# Mutations in a minibinder against S-formylglutathione hydrolase FrmB

The binder covered a surface of helices and loops on S-formylglutathione hydrolase FrmB from Dielma fastidiosa, where aromatic and other nonpolar side chains lie beside a cluster of aspartates. All structures and outcomes described here were computed, and none was tested in the laboratory.

Target sequence: MILSQFNVPSASLKADISVYVLLPDCITADMDTLYLLHGAMEKPSVLLSKSTLSELADHYQTAVILPAMGNGFYVDAAHEFLCNELVKYIQKEYALSLNREHTLIGGNSMGGYGALYNGMKRPDIFGAVFSLSGALDLSYGITFVRYLDAKLPDYLNKPKAQLISEYDLVPLLSNQAKQQYYLSCGKDDFLIDINRKFVSILNQNNIAYTYVEEAGNHDWDYWRKALVNVFEWNRLRERYVNSI

Starting binder sequence: EKESLDAEEAFELAQALPRVVHQLKQAYRAGKKPSKEKVAEYRELARLHAIYLGGVLQPTVDEGDRLLRESFA

Predicted structure:
Amino acid sequence: MILSQFNVPSASLKADISVYVLLPDCITADMDTLYLLHGAMEKPSVLLSKSTLSELADHYQTAVILPAMGNGFYVDAAHEFLCNELVKYIQKEYALSLNREHTLIGGNSMGGYGALYNGMKRPDIFGAVFSLSGALDLSYGITFVRYLDAKLPDYLNKPKAQLISEYDLVPLLSNQAKQQYYLSCGKDDFLIDINRKFVSILNQNNIAYTYVEEAGNHDWDYWRKALVNVFEWNRLRERYVNSI
Amino acid sequence: EKESLDAEEAFELAQALPRVVHQLKQAYRAGKKPSKEKVAEYRELARLHAIYLGGVLQPTVDEGDRLLRESFA
């Protein structure tokens, strides 16, 4: 496993974005690539230090991309960076697969929301999406990060009702492309009811998913175990030969 | 009382309040009264939320208040 850290200039964000790249020693044509999104008030280094991610990436022969995205909730200019700048840069720089069946996006908390939002907006890029204890109700997520960070991107400087209307996940479900979804939340997590509600909405819209609910809280003790389960799910999931 | 919270302190407060309200909800679903200590913890967090977070989590406070009313009715 090789860990690299560098800055990617972003036209959309008008900034240099710090990115960690975790690669197996040998890159193959059918290797999976995971874009893994951090939670609010965290840096991508937390995903490396608080989990067994390096061991998982090595064992499952998965490239892992960890962008430092701040508290911008992965929407608007951050979405443009992730999907139109970063993905292209990574695929070209490392000669990684262009096949959506080998491209995943996932995350925890705010990153769980970000993975669902970006994954569902870009089924042409991401064949699989996962959310761990996702902040899936924007009235909790966007509203309180706005109060916590005086330097949030301008696109979050809007009335709360408008942010919820623009960035809610439910309208994205009408764009029915074949993707594979994995959701997980601890039974004691304060977000458990929000995640259960979203899963119920997936059922109502006839969207297939895997949902895991075990004892645990909104913490890295739960997410460390949840990441193990996600990597095994990704190994076992069906791959669609005629994607999109 | 501090005049204001820094971003880390405000984030901790913004997460602690819904965590405690969820614990009140779990007790209520189990048919149990919350402990005196848990009620005091909730009330202090709700008070600090009013002071430092400008009502940003008012729906969470409303739910916590409702759970207490119903738990002790």
């Amino acid at each position: 496993m090789i860990l690299s850290q560098f800055n990617v200039p972003s036209a959309s964000l008008k900034a240099d974005i710090s990115v960690y790249v975790l690669l197996p020693d040998c890159i193959t044509a059918d290797m999976d690539t995971l874009y893994l999104l951090h939670g609010a008030m965290e840096k991508p280094s937390v995903l490396l230090s608080k989990s067994t991610l390096s061991e998982l990436a090595d064992h499952y022969q998965t490239a892992v991309i960890l962008p430092a995205m701040g508290n911008g909730f992965y929407v608007d200019a951050a979405h443009e960076f992730l999907c139109n700048e970063l993905v292209k840069y990574i695929q070209k720089e490392y000669a990684l697969s262009l096949n959506r069946e080998h491209t995943l996006i996932g995350g925890n908390s705010m990153g769980g929301y970000g993975a669902l939002y970006n994954g569902m907006k870009r089924p042409d890029i991401f064949g699989a999406v996962f959310s761990l204890s996702g902040a899936l109700d924007l009235s909790y997520g966007i509203t309180f990060v706005r109060y916590l960070d005086a330097k949030l991107p301008d696109y979050l400087n809007k009335p709360k009702a408008q942010l919820i209307s623009e960035y809610d996940l439910v309208p994205l479900l009408s764009n029915q492309a074949k993707q594979q979804y994995y959701l997980s939340c601890g039974k004691d997590d304060f977000l458990i009811d929000i995640n259960r509600k979203f899963v119920s909405i997936l059922n109502q819209n006839n969207i297939a998913y895997t949902y895991v609910e075990e004892a645990g809280n909104h913490d890295w003790d739960y997410w460390r175990k949840a990441l193990v389960n996600v990597f095994e799910w990704n190994r076992l999931r069906e791959r669609y030969v005629n994607s999109i | 009382e501090k005049e204001s919270l820094d971003a880390e302190e405000a984030f901790e407060l913004a997460q602690a309040l819904p965590r405690v309200v969820h614990q009140l909800k779990q007790a209520y679903r189990a048919g149990k009264k919350p402990s005196k200590e848990k009620v005091a913890e909730y009330r202090e967090l709700a008070r600090l939320h009013a002071i430092y977070l400008g009502g940003v989590l008012q729906p969470t406070v409303d739910e916590g208040d409702r759970l207490l009313r119903e738990s002790f009715a």

The binder's first helix ran from target A40, M41, F144 and L148, past F190, to the acidic D188 and D193. Its second helix and a following loop lay near target T143 and Y147. Each round mutated the best design so far and was judged against it.

## Round 1: A14Y and H22Y

In the first helix, A14 rested against target F144, and H22 against target D188 and F190. With tyrosine at both positions, predicted binding was reduced. The variant could not be placed reliably, perhaps because one or both larger rings crowded the interface.

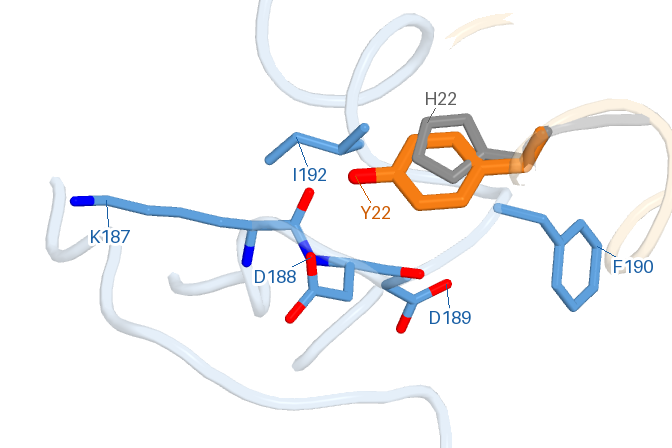
H22Y is overlaid on the earlier pose near target D188 and F190, with the old side chain gray, the new one orange and target residues blue. In every panel, a dashed line is a polar contact in that particular model; the description keeps to bonds found in a majority of the models.

## Round 2: H22D and Q26Y

H22, beside target D188 and F190, became aspartate, while Q26, a turn along and hydrogen-bonded to target D188, became tyrosine. The modelled interaction got weaker, with no dependable pose. An acid facing the target's aspartates may have been repelled, and the glutamine's hydrogen bond may have been missed.

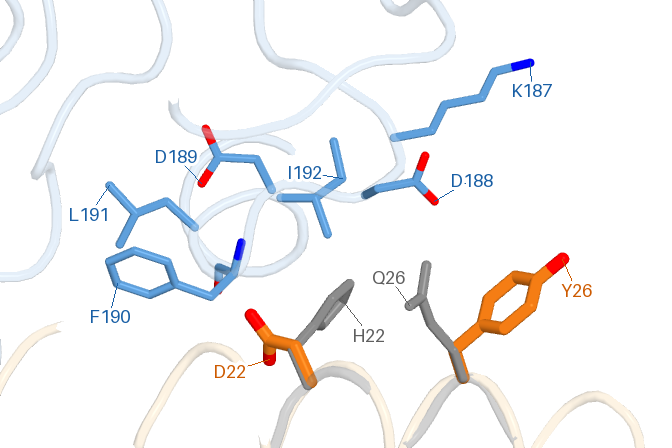
H22D and Q26Y are overlaid on the earlier pose beside target D188, D189 and F190.

## Round 3: A10L, F11M and K25N

Along the first helix, A10 grazed target L148, F11 nestled among target A40, M41, F144 and L148, and K25 formed a salt bridge with target D193. Predicted affinity fell when all three were replaced. No trustworthy arrangement emerged, but loss of the aromatic ring or the charge pair was a plausible cause.

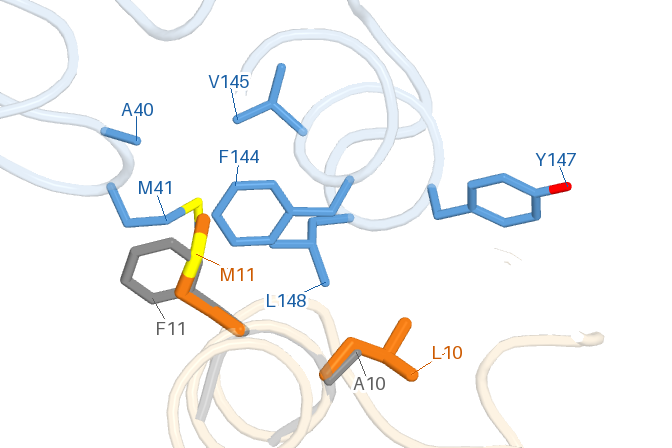
F11M and A10L are overlaid on the earlier pose near target M41, F144 and L148.

## Round 4: F11Y, K25S and G54S

F11 sat in the nonpolar patch around target M41 and F144, K25 paired with target D193, and loop residue G54 brushed target Y147. The combination was predicted to be damaging, so the starting design remained the best so far. The variant's placement was uncertain. A hydroxyl may have been costly to bury in that patch, and serine could not preserve the salt bridge.

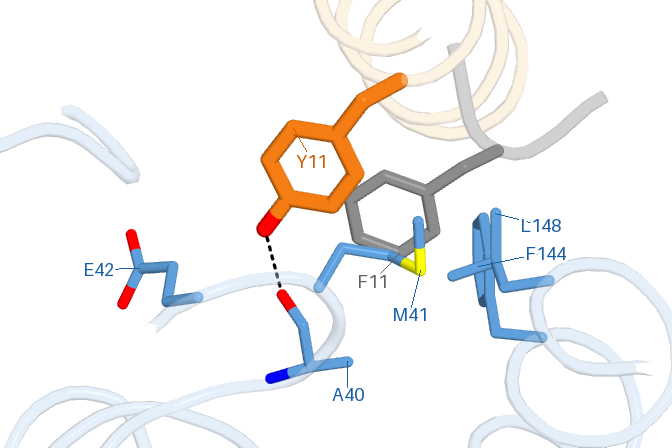
F11Y is shown among target A40, M41, F144 and L148.

## Round 5: A10L and P18H

A10 just reached target L148, and P18, midway along the first helix, lay against target F190. Predicted binding improved, and both mutations were kept.

L10 now made fuller contact with target L148. H18 retained target F190 and both leaned on and hydrogen-bonded to target Y140, while binder V56 gained contact with target F144. The larger side chains probably filled unused space, and removing proline may also have steadied the helix.

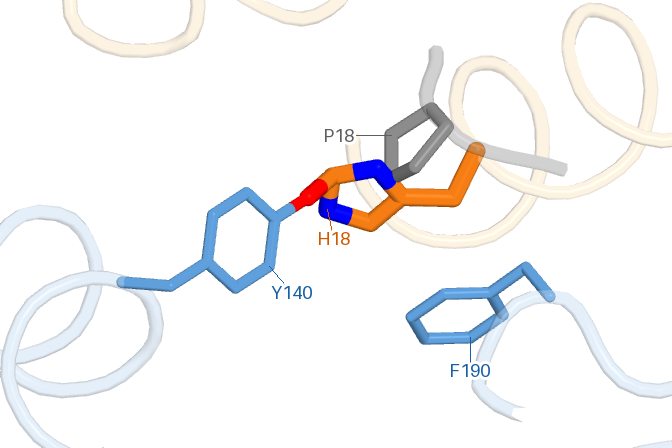
P18H is shown with target Y140 and F190.

## Round 6: A7L, Q15S and L53K

In the first helix, A7 lightly touched target M41 and L148, and Q15 skimmed target F190 and H218. L53, in the second helix, rested on target Y147. These mutations were predicted to destabilize the complex greatly. No reliable pose resulted, and the modest earlier contacts did not explain so large a loss.

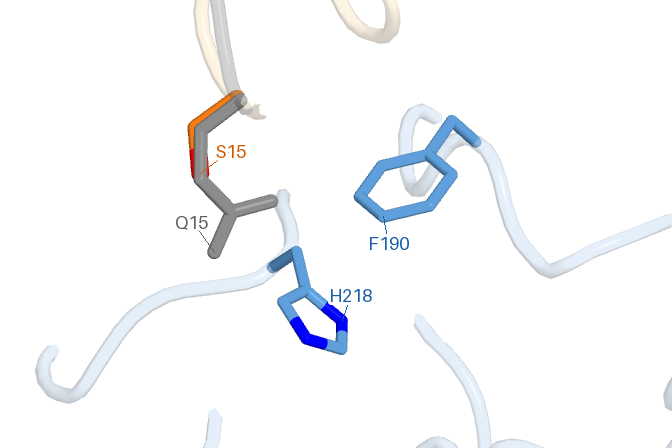
Q15S is overlaid on the earlier pose near target F190 and H218.

## Round 7: H22F and L57D

H22 lay along target D188, D189 and F190 and hydrogen-bonded to the D189 backbone, while loop residue L57 contacted target F144. The modelled interaction got stronger, and the pair was carried forward.

F22 gave up the hydrogen bond but kept those neighbours and added target I192, suggesting that nonpolar contact was worth more here. D57 settled against target T143, and binder Q15 and H18 met target F144. Binder V56 lost its contact with that ring, and Q26 lost a hydrogen bond to the target K187 backbone.

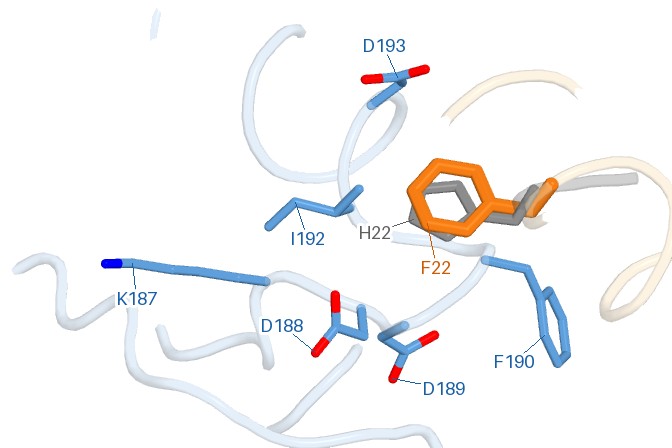
H22F is shown against target D188, D189, F190 and I192.

## Round 8: Q15S and V56Q

Q15 now leaned on target F144, and loop residue V56 on target Y147. Predicted affinity fell sharply on replacing them, and the binder's position became uncertain. Shortening one side chain and making the other polar may have left these target rings poorly covered.

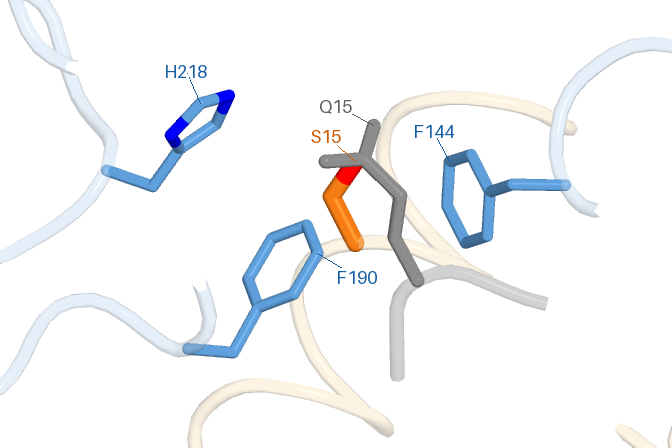
Q15S is shown with target F144, F190 and H218.

## Round 9: A7D, Q15M and L53Q

A7 sat at the fringe of target M41, L148 and K151, Q15 contacted target F144, and L53 contacted target Y147. The three mutations were predicted to be advantageous and were retained.

D7 formed a salt bridge with target K151, met L148 and made a backbone hydrogen bond to Y147. M15 spanned target F144, F190 and H218, while Q53 stayed on target Y147. Binder F11 also gained a backbone hydrogen bond to target Y147, and V56 reached target R146. Flexible, nonpolar methionine probably suited the aromatic surface, though its contribution could not be separated from the others.

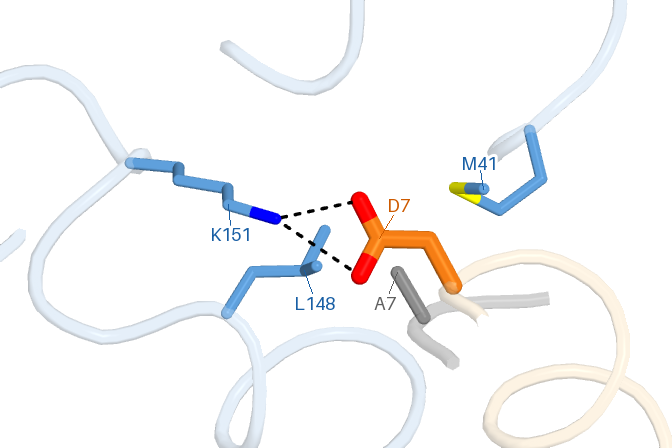
A7D is shown near target M41, L148 and K151.

## Round 10: M15G and Q26R

M15 bridged target F144, F190 and H218, and Q26 hydrogen-bonded to target D188. With glycine and arginine in their places, predicted binding was greatly reduced, and no credible pose was found. Glycine removes the side chain and tends to loosen helices, which may have outweighed any attraction between arginine and the target's acids.

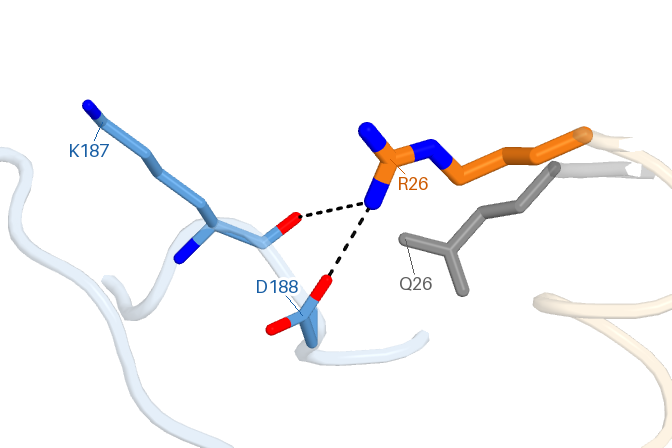
Q26R is shown beside target K187 and D188.

## Round 11: L10K and A14S

L10 lay against target Y147, and A14 made glancing contact with target F144 and Y147. Predicted binding was essentially unchanged, and the pair was not adopted.

K10 formed a salt bridge with target D149, S14 remained peripheral, and binder R19 met target F190. Binder D7 gained a hydrogen bond to the target D149 backbone, but approached that residue's negative charge and lost its bridge to target K151. The backbone hydrogen bonds from D7 and F11 to target Y147 also disappeared. Gains and losses seem to have cancelled.

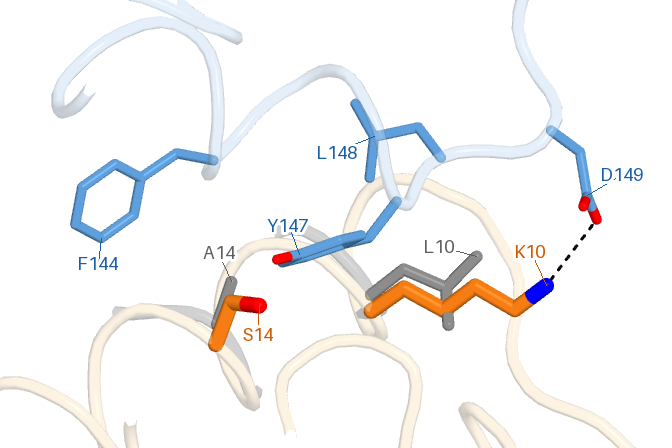
L10K and A14S are shown with target F144, Y147 and D149.

## Round 12: A14S and V56I

A14 only brushed target F144 and Y147, while V56 rested on target R146. Together the mutations were predicted to stabilize the complex, and both entered the best design so far.

S14 lightly touched target T143, F144 and Y147, I56 stayed on target R146, and binder R19 gained contact with target F190. Isoleucine may have fitted more snugly, but these small changes did not clearly explain the gain.

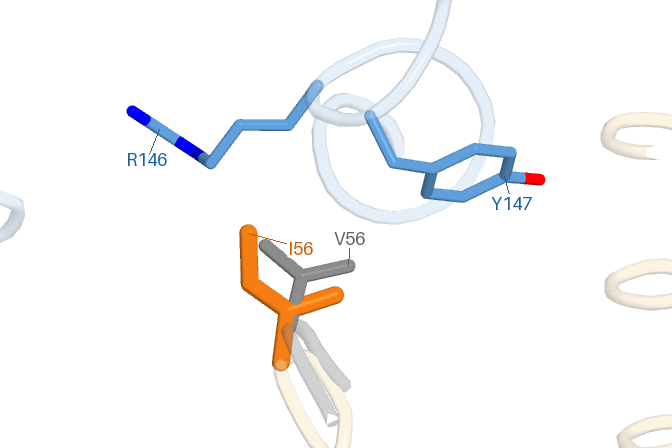
V56I is shown next to target R146 and Y147.

## Round 13: S14Y, H18A and D57L

S14 bordered target T143, F144 and Y147, and D57 contacted target T143. H18 hydrogen-bonded to target Y140 and touched Y140, F144 and F190. The modelled interaction became much weaker.

Y14 met target F144 and L148, and L57 also reached F144. A18 kept target F144 and F190 but lost Y140. Binder F11 exchanged target F144 for L148, while L10 and I56 lost target Y147 and R146, respectively. The missing hydrogen bond and displacement of neighbours by the bulky tyrosine were both plausible causes.

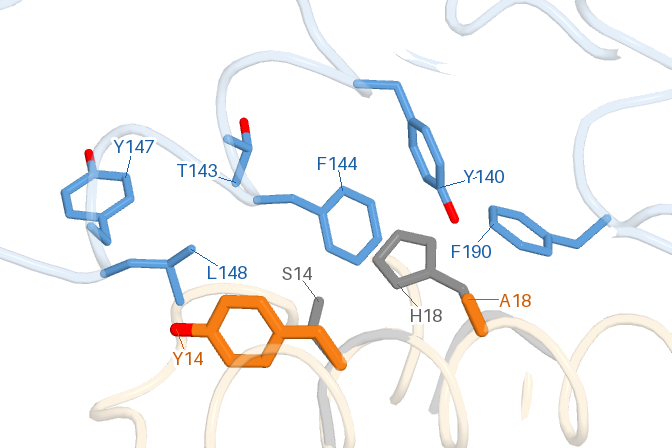
H18A and S14Y are shown with target Y140, F144, L148 and F190.

## Round 14: D7R and F22Y

D7 touched target L148, and F22 lay across target D188, D189, F190 and I192. This pair was predicted to be severely damaging and gave no dependable arrangement. Arginine may have been repelled by target K151, or the added hydroxyl may have fitted poorly against the target loop.

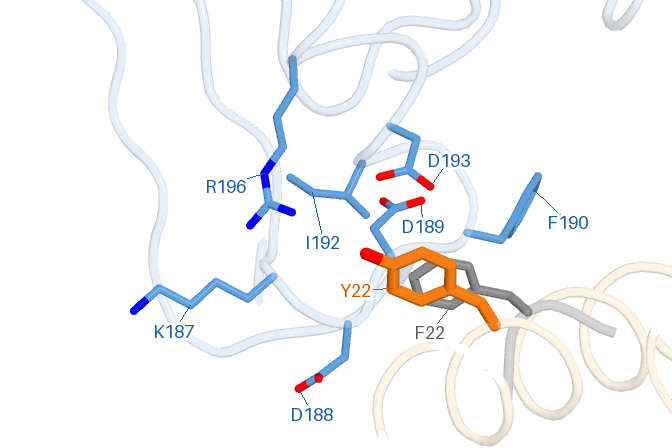
F22Y is shown among target D188, F190, I192 and D193.

## Round 15: E8R and K25H

E8, early in the first helix, grazed target M41, and K25 held its salt bridge to target D193. A steep fall in predicted affinity followed their replacement, leaving the pose unresolved. Histidine, shorter and mostly neutral, probably could not stand in for lysine, although the charge reversal at binder position 8 may also have mattered.

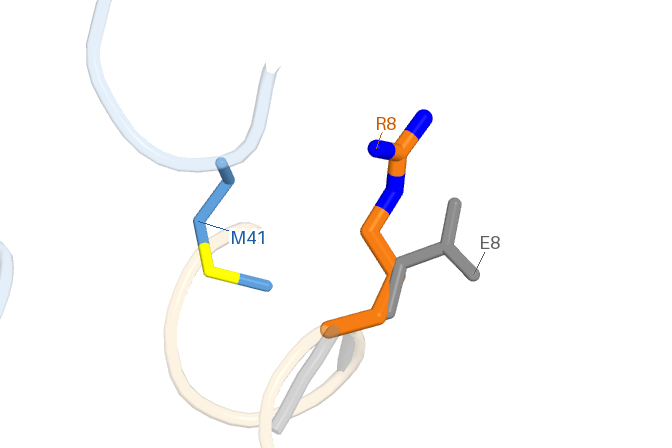
E8R is overlaid on the earlier pose near target M41.

## Round 16: R29E and D57N

R29, late in the first helix, also formed a salt bridge with target D193, and D57 sat against target T143. Predicted binding was much reduced, and the variant could not be positioned with confidence. Glutamate likely turned attraction into repulsion, though the loop mutation was not tested separately.

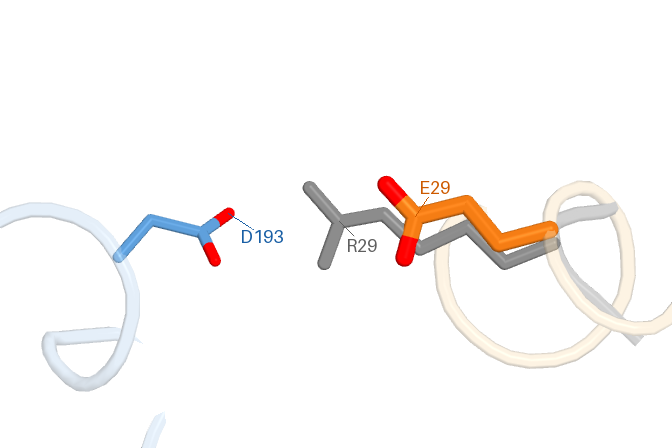
R29E is overlaid on the earlier pose beside target D193.

## The final design

The design from round 12 was the best overall, with predicted binding greatly improved over the start. It carried A7D, A10L, A14S, Q15M, P18H, H22F, L53Q, V56I and L57D.

Final binder sequence: EKESLDDEELFELSMALHRVVFQLKQAYRAGKKPSKEKVAEYRELARLHAIYQGGIDQPTVDEGDRLLRESFA

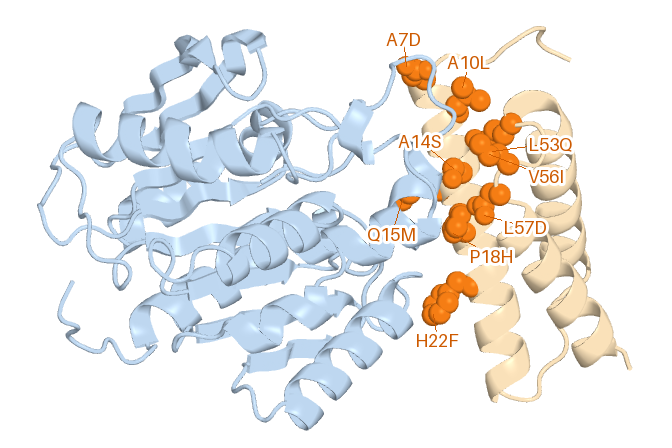
The whole final complex is shown with the target pale blue, the binder pale orange and side chains that differ from the start as orange spheres.

## What this target wants from a binder

Because mutations always came in groups, preferences at single positions remained inferences. The predictions favored a helix covering the target's aromatic surface with largely nonpolar side chains: binder L10 on target Y147, F11 on A40, M41 and F144, M15 on F144 and F190, and F22 on F190 and I192. At binder position 18, they favored histidine, a ring able to hydrogen-bond to target Y140.

At the acidic end, they favored positive K25 and R29 facing target D193, with Q26 hydrogen-bonding to target D188. Around the rim, the preferred binder had aspartates at 7 and 57, a small residue at 14 and a branched nonpolar one at 56.

The predictions disfavored combinations that put tyrosine at binder position 11, 14 or 22, shrank 15 to serine or glycine or 18 to alanine, replaced F11, K25 or Q26, or brought an acid to 22 or 29 near the target's aspartates.